Interviewer: The target is a DUF721 domain-containing protein, with this sequence: MSKRNSNQTTLKEAIDRLLQAYKLKGKMQELDIVSSWEQIMGRTIAKRTKDLYIKDKVLVVKLDSSVLREELQMGKSKIIELINQHAGEEVVNEIILK

The starting binder is a nanobody, numbered sequentially along its chain: QVQLQESGGGLVQAGGSLRLSCAASGRTSLIKATGWFRQAPGKEREFVAAVLLISGSTYYADSVKGRFTISRDNAKNTVFLQMNSLKPEDTAVYYCAGSNDSPLSSDGSDYDYWGKGTQVTVSS

The predicted pose of the binder on its target:
Amino acid sequence: MSKRNSNQTTLKEAIDRLLQAYKLKGKMQELDIVSSWEQIMGRTIAKRTKDLYIKDKVLVVKLDSSVLREELQMGKSKIIELINQHAGEEVVNEIILK
Amino acid sequence: QVQLQESGGGLVQAGGSLRLSCAASGRTSLIKATGWFRQAPGKEREFVAAVLLISGSTYYADSVKGRFTISRDNAKNTVFLQMNSLKPEDTAVYYCAGSNDSPLSSDGSDYDYWGKGTQVTVSS
């Protein structure tokens, strides 16, 4: 009786640990991109970025300049390329400019 | 850091064409804009053209608009300056420059990396 319950608890714990590790990896990748934003995009873009986060491989960037937003809109594919090259894997596949 | 190497300079008759190349090496991911400047003997260095990495936008000095075209080959980290309808007043040393930023100035103060230059001589 107790050993069967113990084995079920151990499997649940292993699954939970795997899920937590994947969640932590994703959070660490987001923090790396955010902390490296100026290196990736340059000082002018970084200075005008008011908010930056990644959710479900979608990068959301809030900018305080409509001119810069228009410039970046023309370069979305290049931005995705730069971010994923920095990360060494596909972290972002879509960008929303606000 | 970043090293820039110009090539393609030389002697050409007025009305002719030349294509300059700027190859970047080192930490090329730092370059957000590449520009061309030129300096004739006894004159101050002047802006010629620039291209921004992210948007692909291009900018030209009025004296070269319609005659010069800047372009970028991302696969080779190389920027080109196609110079057509060359005039004797285009004679100068041409310098490639790279910026960690998207420069708003044409005086060169926003550019962080510079090549050694390539001579262009246009004979009449």
């Amino acid at each position: 009786m107790s050993k069967r319950n113990s084995n079920q608890t151990t499997l649940k714990e292993a699954i939970d640990r795997l899920l937590q590790a994947y969640k932590l990896k994703g959070k660490m990748q987001e923090l790396d991109i955010v902390s490296s934003w100026e290196q990736i995009m340059g000082r002018t873009i970084a200075k005008r970025t008011k908010d930056l986060y990644i959710k479900d491989k979608v990068l959301v960037v809030k900018l305080d300049s409509s001119v810069l937003r228009e410039e970046l809109q023309m370069g979305k594919s290049k931005i995705i390329e730069l971010i994923n090259q920095h990360a060494g894997e596909e972290v972002v596949n879509e960008i929303i400019l606000k | 850091q970043v090293q820039l190497q110009e090539s393609g300079g030389g002697l050409v008759q007025a009305g002719g064409s030349l294509r300059l190349s700027c190859a970047a090496s080192g930490r090329t991911s730092l370059i957000k804009a590449t520009g061309w400047f030129r300096q004739a003997p006894g004159k101050e260095r002047e802006f010629v053209a620039a291209v921004l990495l992210i948007s692909g936008s291009t900018y030209y000095a009025d004296s070269v608009k319609g005659r010069f075209t800047i372009s970028r080959d991302n696969a080779k980290n190389t920027v080109f300056l196609q110079m057509n309808s060359l005039k004797p007043e285009d004679t100068a040393v041409y310098y490639c420059a790279g910026s960690n930023d998207s420069p708003l100035s044409s005086d060169g103060s926003d550019y962080d990396y510079w090549g050694k230059g390539t001579q262009v001589t246009v004979s009449s």

Designer: Every structure and binding outcome here is computed, and none is measured.

Interviewer: Is the binder variant L52N+S99K+D107S a gain or a loss for binding, in your view?

Designer: Seemingly a large gain, by prediction, so it becomes the running best. In the binder's CDR2, L52 only grazes target E71, whereas N52 hydrogen-bonds to it, an amide being a natural partner for a carboxylate. Binder positions 99 and 107, in CDR3, have no steady target contact before or after. Elsewhere, binder P103 settles against target T44, and binder L53 eases away from target K78. The swaps arrive together, so this step cannot divide the credit.

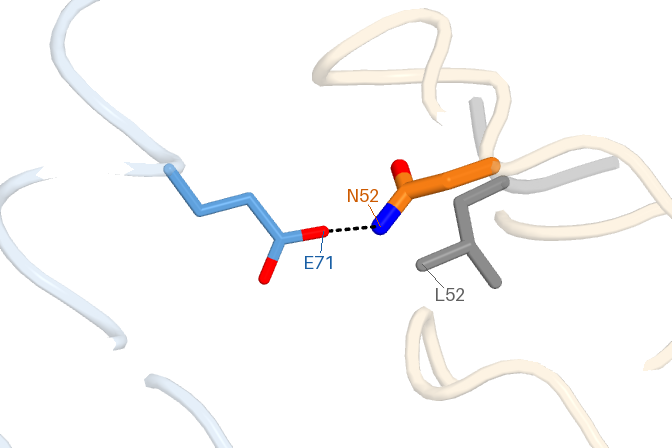
L52N beside target E71, with the old side chain in gray, the new one in orange and the target in blue. In every panel, a dashed line is a polar contact in that particular model; the text goes by what most predictions agree on, which may be fewer bonds.

Interviewer: Quick sanity check on S107D: gain, loss, or wash?

Designer: A large predicted loss. Binder S107 has no steady partner, while D107 lies against target R48 and forms a salt bridge, with the binder in a different pose. The charge may favor a poorer arrangement overall. This reversal suggests that removing the aspartate matters to the first step's gain, and S107 stays.

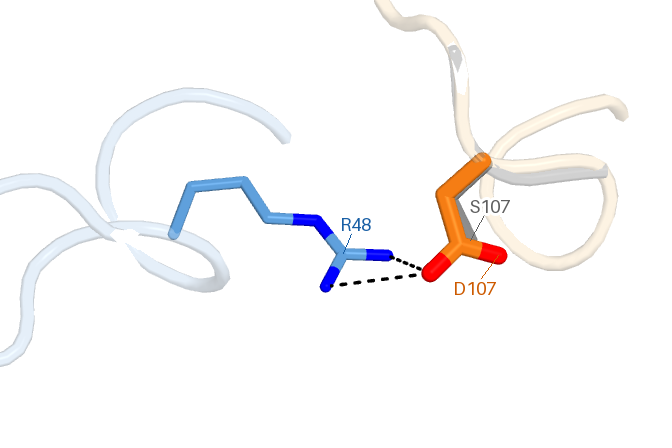
S107D beside target R48, with the old binder laid onto the new pose.

Interviewer: Would the binder bind better or worse after S55Q+S57H+D101N?

Designer: Far worse, the prediction says. In the running best, binder S55 rests on target E71 and hydrogen-bonds to it, while binder S57 brushes target E71 and M74. In CDR3, D101 hydrogen-bonds to target T44 and to the backbone of R43 and T44. The variant cannot be placed reliably, so its contacts are unknown. Aspartate suits the exposed backbone NH groups at the start of a helix, and neutral asparagine may hold them less well, but the bulkier CDR2 residues could also be responsible.

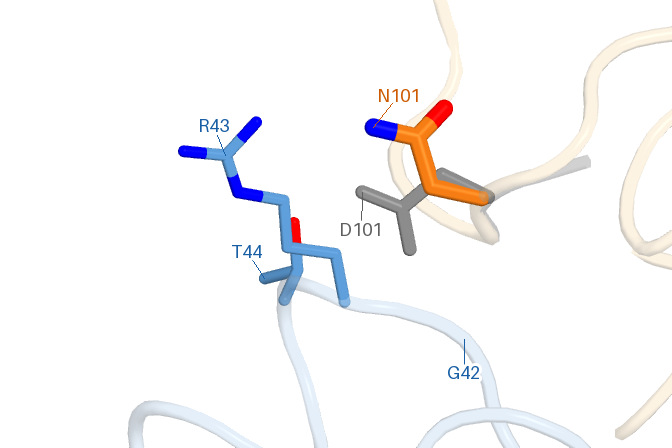
D101N laid onto the earlier pose, near target G42, R43 and T44.

Interviewer: Suppose L53S+I54E+S102T were present. Would this become a poorer binder?

Designer: Yes, a much poorer one is predicted. Before the swaps, binder I54 nestles against target M41 and I79, while binder L53 and S102 lightly touch target K78 and I45, respectively. No dependable pose emerges afterward. Putting a charged glutamate against a hydrophobic patch is a plausible cause, though it is not isolated.

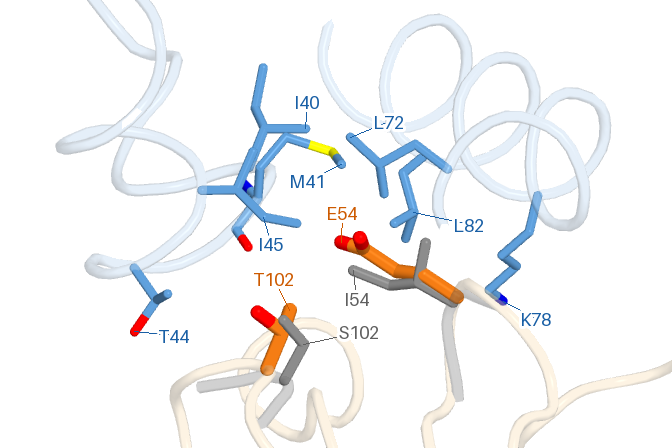
I54E+S102T laid onto the earlier pose, among target residues including M41, T44, I45 and K78.

Interviewer: What's the binding outcome of I54L+D101E+S102N?

Designer: A large predicted reduction, with the new contacts unresolved. Leucine keeps binder position 54 hydrophobic but changes the shape offered to target M41 and I79. Glutamate lengthens the side chain that bonds to target R43 and T44, and asparagine enlarges the one beside target I45. Any of these could spoil the fit.

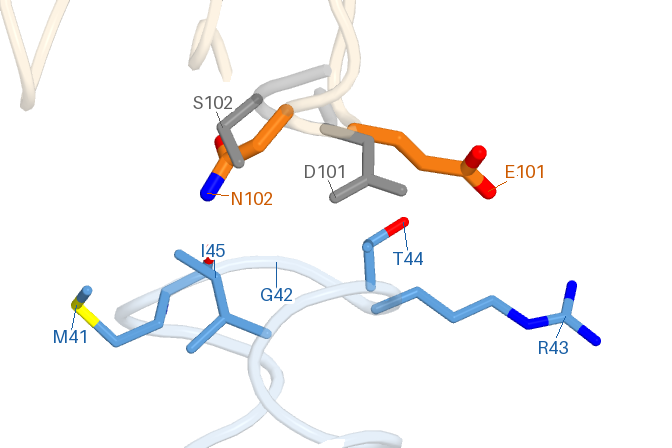
D101E+S102N laid onto the earlier pose, along target M41 through I45.

Interviewer: What is the expected binding outcome of K32A?

Designer: Probably much diminished binding. K32, in the binder's CDR1, hydrogen-bonds to the backbone of target Q39 and lies against target M41. Lysine offers a long hydrocarbon stem with a hydrogen-bond donor at its tip, and alanine has neither. The variant's placement is uncertain, but this lone swap suggests that the lysine helps anchor the binder.

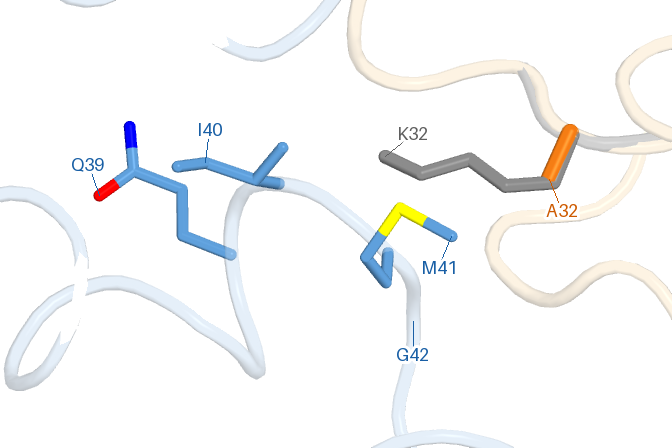
K32A laid onto the earlier pose, near target Q39, I40, M41 and G42.

Interviewer: Quick check on S102I: gain, loss, or wash?

Designer: A predicted gain, and I102 joins the running best. In the binder's CDR3, serine only skims target I45, whereas isoleucine fits against both T44 and I45. A larger hydrophobic side chain probably covers this part of the helix better. Binder I54 also gains contact with target G75. Binder K32's hydrogen bond shifts from the backbone of target Q39 to that of I40, and binder D101 loses its bond to the backbone of target R43.

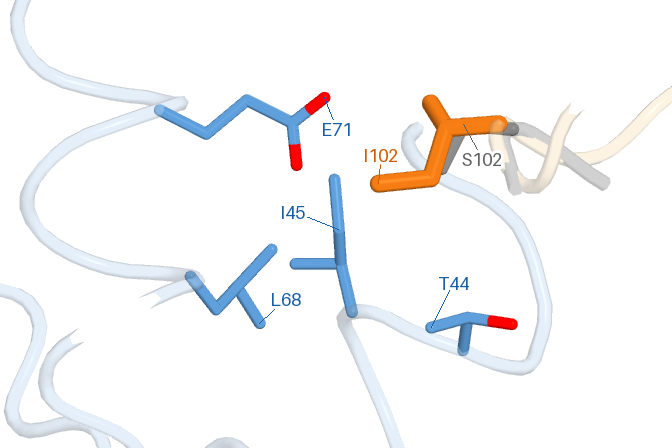
S102I with target T44, I45, L68 and E71.

Interviewer: Would binding be better or worse after K32R+N52G+L53V?

Designer: Far worse, as modelled. Binder R32 stays against target M41 and bonds to the backbone of both Q39 and I40, and binder V53 sits against target K78. But G52 loses the hydrogen bond to target E71, and glycine may loosen CDR2.

Elsewhere, binder S55 gains contact with target M74, and binder I102 trades target T44 for M41. Target K78 loses its contact with binder framework residue N74 and ends up near binder R72, another positive charge. That repulsion and the lost bond may outweigh the added contacts.

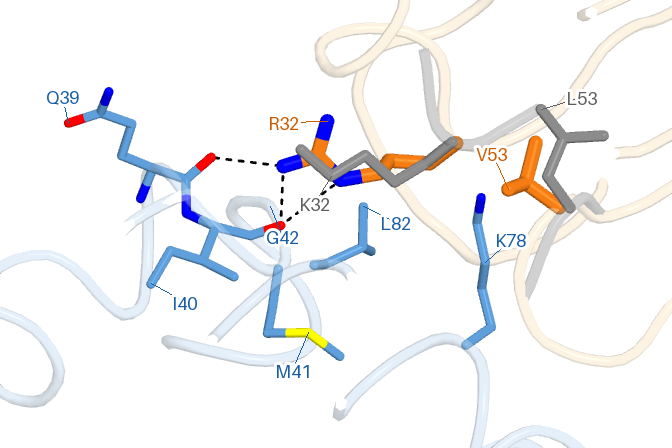
K32R+L53V with target Q39 through G42, K78 and L82.

Interviewer: Suppose R27F+K32R+D101E were present. Would the binder be poorer?

Designer: Yes, far poorer by prediction. In the running best, binder R27 grazes target Q39, binder K32 holds target I40 and M41, and binder D101 grips target T44. The variant gives no trustworthy pose to compare. Both K32R and D101E appear in earlier losses, always with other swaps, so neither can be singled out here.

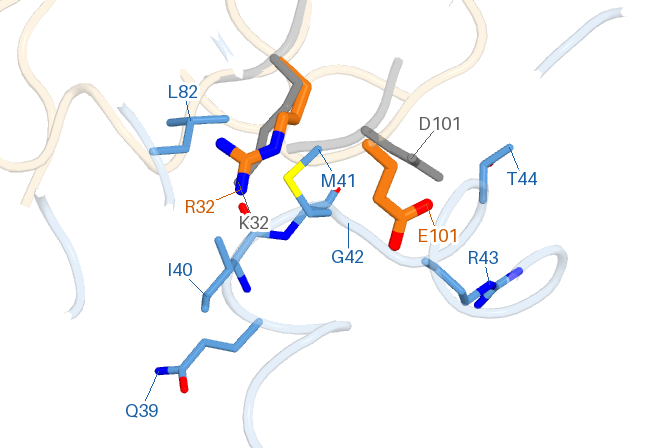
K32R+D101E laid onto the earlier pose, with target Q39 through T44 and L82.

Interviewer: What's the binding outcome of S29N+I31V+P103D?

Designer: No meaningful shift is predicted, so the running best stands. In CDR1, binder position 29 skims target L82 and Q85 as either serine or asparagine, and position 31 has no steady contact either way. In CDR3, P103 rests on target T44, while D103 only brushes it. The proline's contact seems dispensable, at least in this combination.

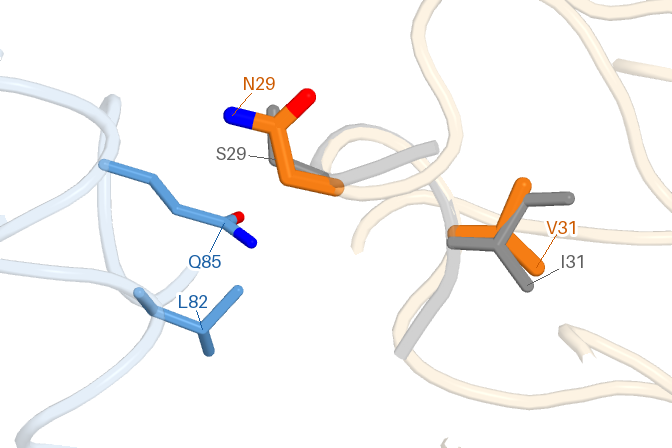
S29N+I31V with target L82 and Q85.

Interviewer: What is the expected outcome of N52D+I54Y+P103L?

Designer: Binding is expected to fall sharply. Beforehand, binder N52 bonds to target E71, binder I54 sits among target G75, K78, I79 and L82, and binder P103 meets target T44. The new arrangement is uncertain. Aspartate would put a negative charge near target E71, and tyrosine may be too large for the isoleucine's place, but both explanations are inferences.

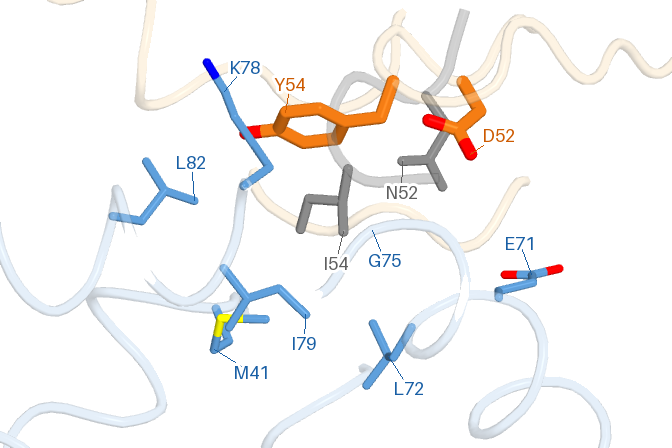
N52D+I54Y among target residues including E71, G75, K78, I79 and L82.

Interviewer: Is I31V alone a gain or a loss, in your view?

Designer: Seemingly neither; the prediction is a wash, and I31 stays. Neither side chain at this binder position holds a steady target contact, which may be why trimming it matters little. Binder D101 picks up contact with target R43, without a clear benefit.

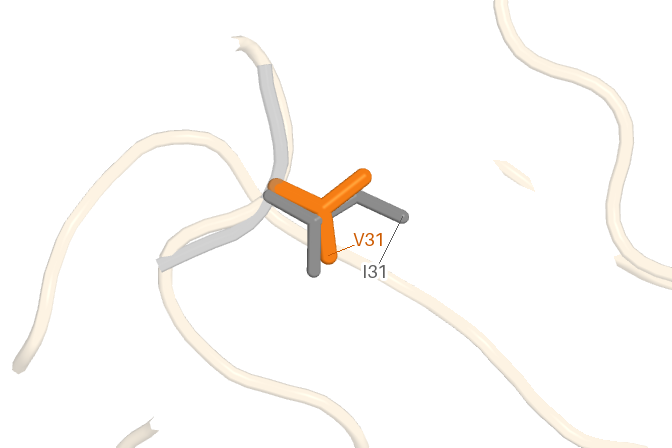
I31V on the binder, with no target residue close enough to be drawn.

Interviewer: Quick check on K32F+L53I+I102M: gain, loss, or wash?

Designer: A large predicted loss, with no reliable placement. Phenylalanine's ring cannot replace the hydrogen bond from binder K32 to the backbone of target I40. Methionine is more flexible than binder I102 and may sit less snugly on target T44 and I45. Binder L53 only grazes target K78 to begin with, making it a less obvious suspect, though the effects cannot be separated.

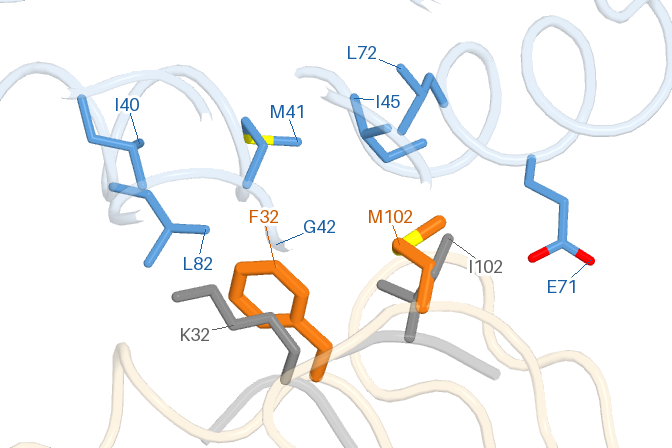
K32F+I102M among target residues including I40, M41, G42 and I45.

Interviewer: Would the binder bind better or worse after L53F+I54Y+S57L?

Designer: Far worse, going by the prediction. All three swaps add bulk to CDR2, where L53 and S57 lightly touch target K78 and E71, respectively, and I54 fits against the target helix from G75 to L82. The variant's contacts cannot be read with confidence. This is a second loss involving I54Y, which is consistent with crowding but does not prove it.

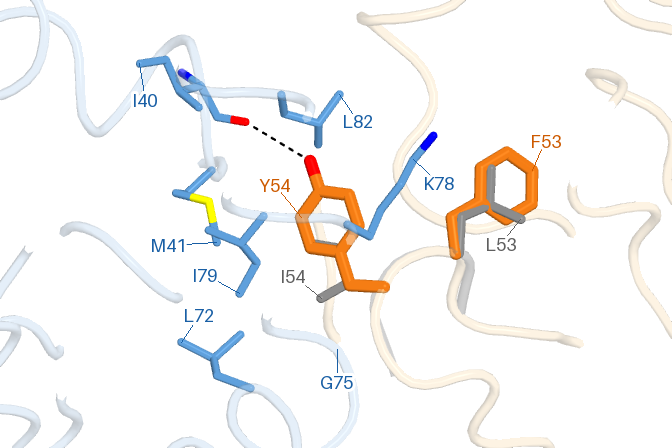
L53F+I54Y among target residues including M41, G75, K78, I79 and L82.

Interviewer: Suppose only D101E were present. Would this become a poorer binder?

Designer: Yes, a far poorer one is predicted. Binder D101 lies against target T44 and hydrogen-bonds to its side chain and backbone. Glutamate keeps the charge and adds just one methylene, yet the binder no longer finds a convincing pose. The site apparently depends on the carboxylate's exact reach. This swap could be enough to explain the earlier losses that include it, although their other swaps may hurt too.

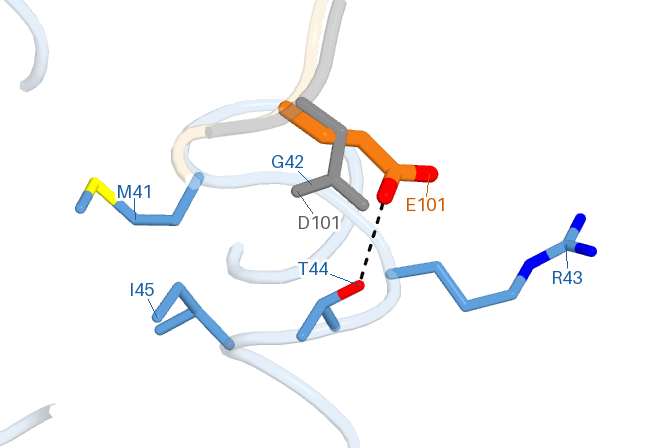
D101E with target M41, G42, R43, T44 and I45.

Interviewer: What's the binding outcome of L53V+N100D+P103D?

Designer: A predicted improvement, and all three swaps enter the running best. Their own contacts do not explain it. Binder positions 53 and 100 only skim target K78 and G42, respectively, before and after, and binder D103 touches target T44 less than proline does. The gains lie elsewhere: binder K32 meets target G42, binder S57 hydrogen-bonds to target E71, and binder D101 rests against target R43. The added negative charge may suit the neighborhood of target R43, or the loops may settle differently, but no single swap can take the credit.

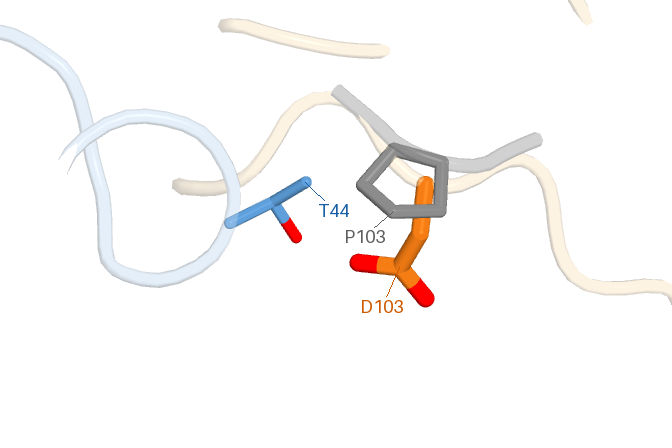
P103D beside target T44.

Interviewer: Which design is best overall?

Designer: That one, which is predicted to bind far better than the start. It carries L52N+L53V+S99K+N100D+S102I+P103D+D107S, and its sequence is: QVQLQESGGGLVQAGGSLRLSCAASGRTSLIKATGWFRQAPGKEREFVAAVNVISGSTYYADSVKGRFTISRDNAKNTVFLQMNSLKPEDTAVYYCAGKDDIDLSSSGSDYDYWGKGTQVTVSS

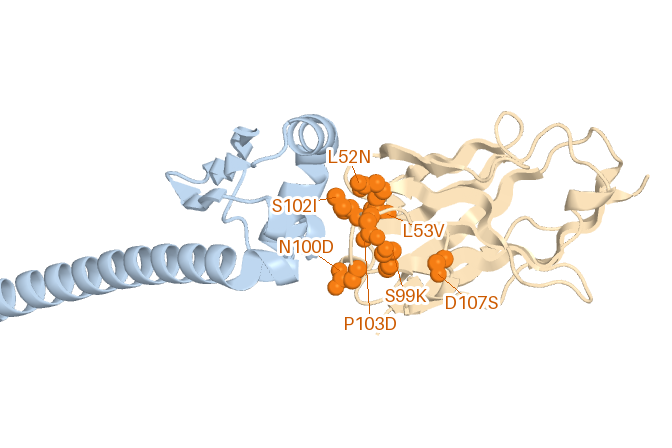
The whole final complex, with the target in pale blue, the binder in pale orange and the side chains that differ from the start as orange spheres.

Interviewer: So what does this target want from a binder?

Designer: The predictions favor a short acidic side chain, aspartate, at binder position 101 to hydrogen-bond with target T44 at the start of its helix. Next to it, they favor a hydrophobic isoleucine at 102 to cover target T44 and I45. At binder position 32 they favor lysine, reaching the backbone of target I40 and lying along M41 and G42. Single swaps support each of these choices.

In CDR2, the evidence comes from contacts and combined swaps. The favored binder has isoleucine at 54 against target G75, K78, I79 and L82, with small polar residues N52, S55 and S57 near target E71. Its framework residue N74 also rests on target K78.

The predictions disfavor lengthening binder D101 to glutamate, cutting K32 down to alanine, and placing aspartate at 107, even though it makes a salt bridge. More tentatively, they disfavor charge or aromatic bulk at binder position 54, and glycine or aspartate at 52. Binder positions 29, 31 and 103 appear more forgiving of the changes that are tolerated here, namely asparagine, valine and aspartate, respectively.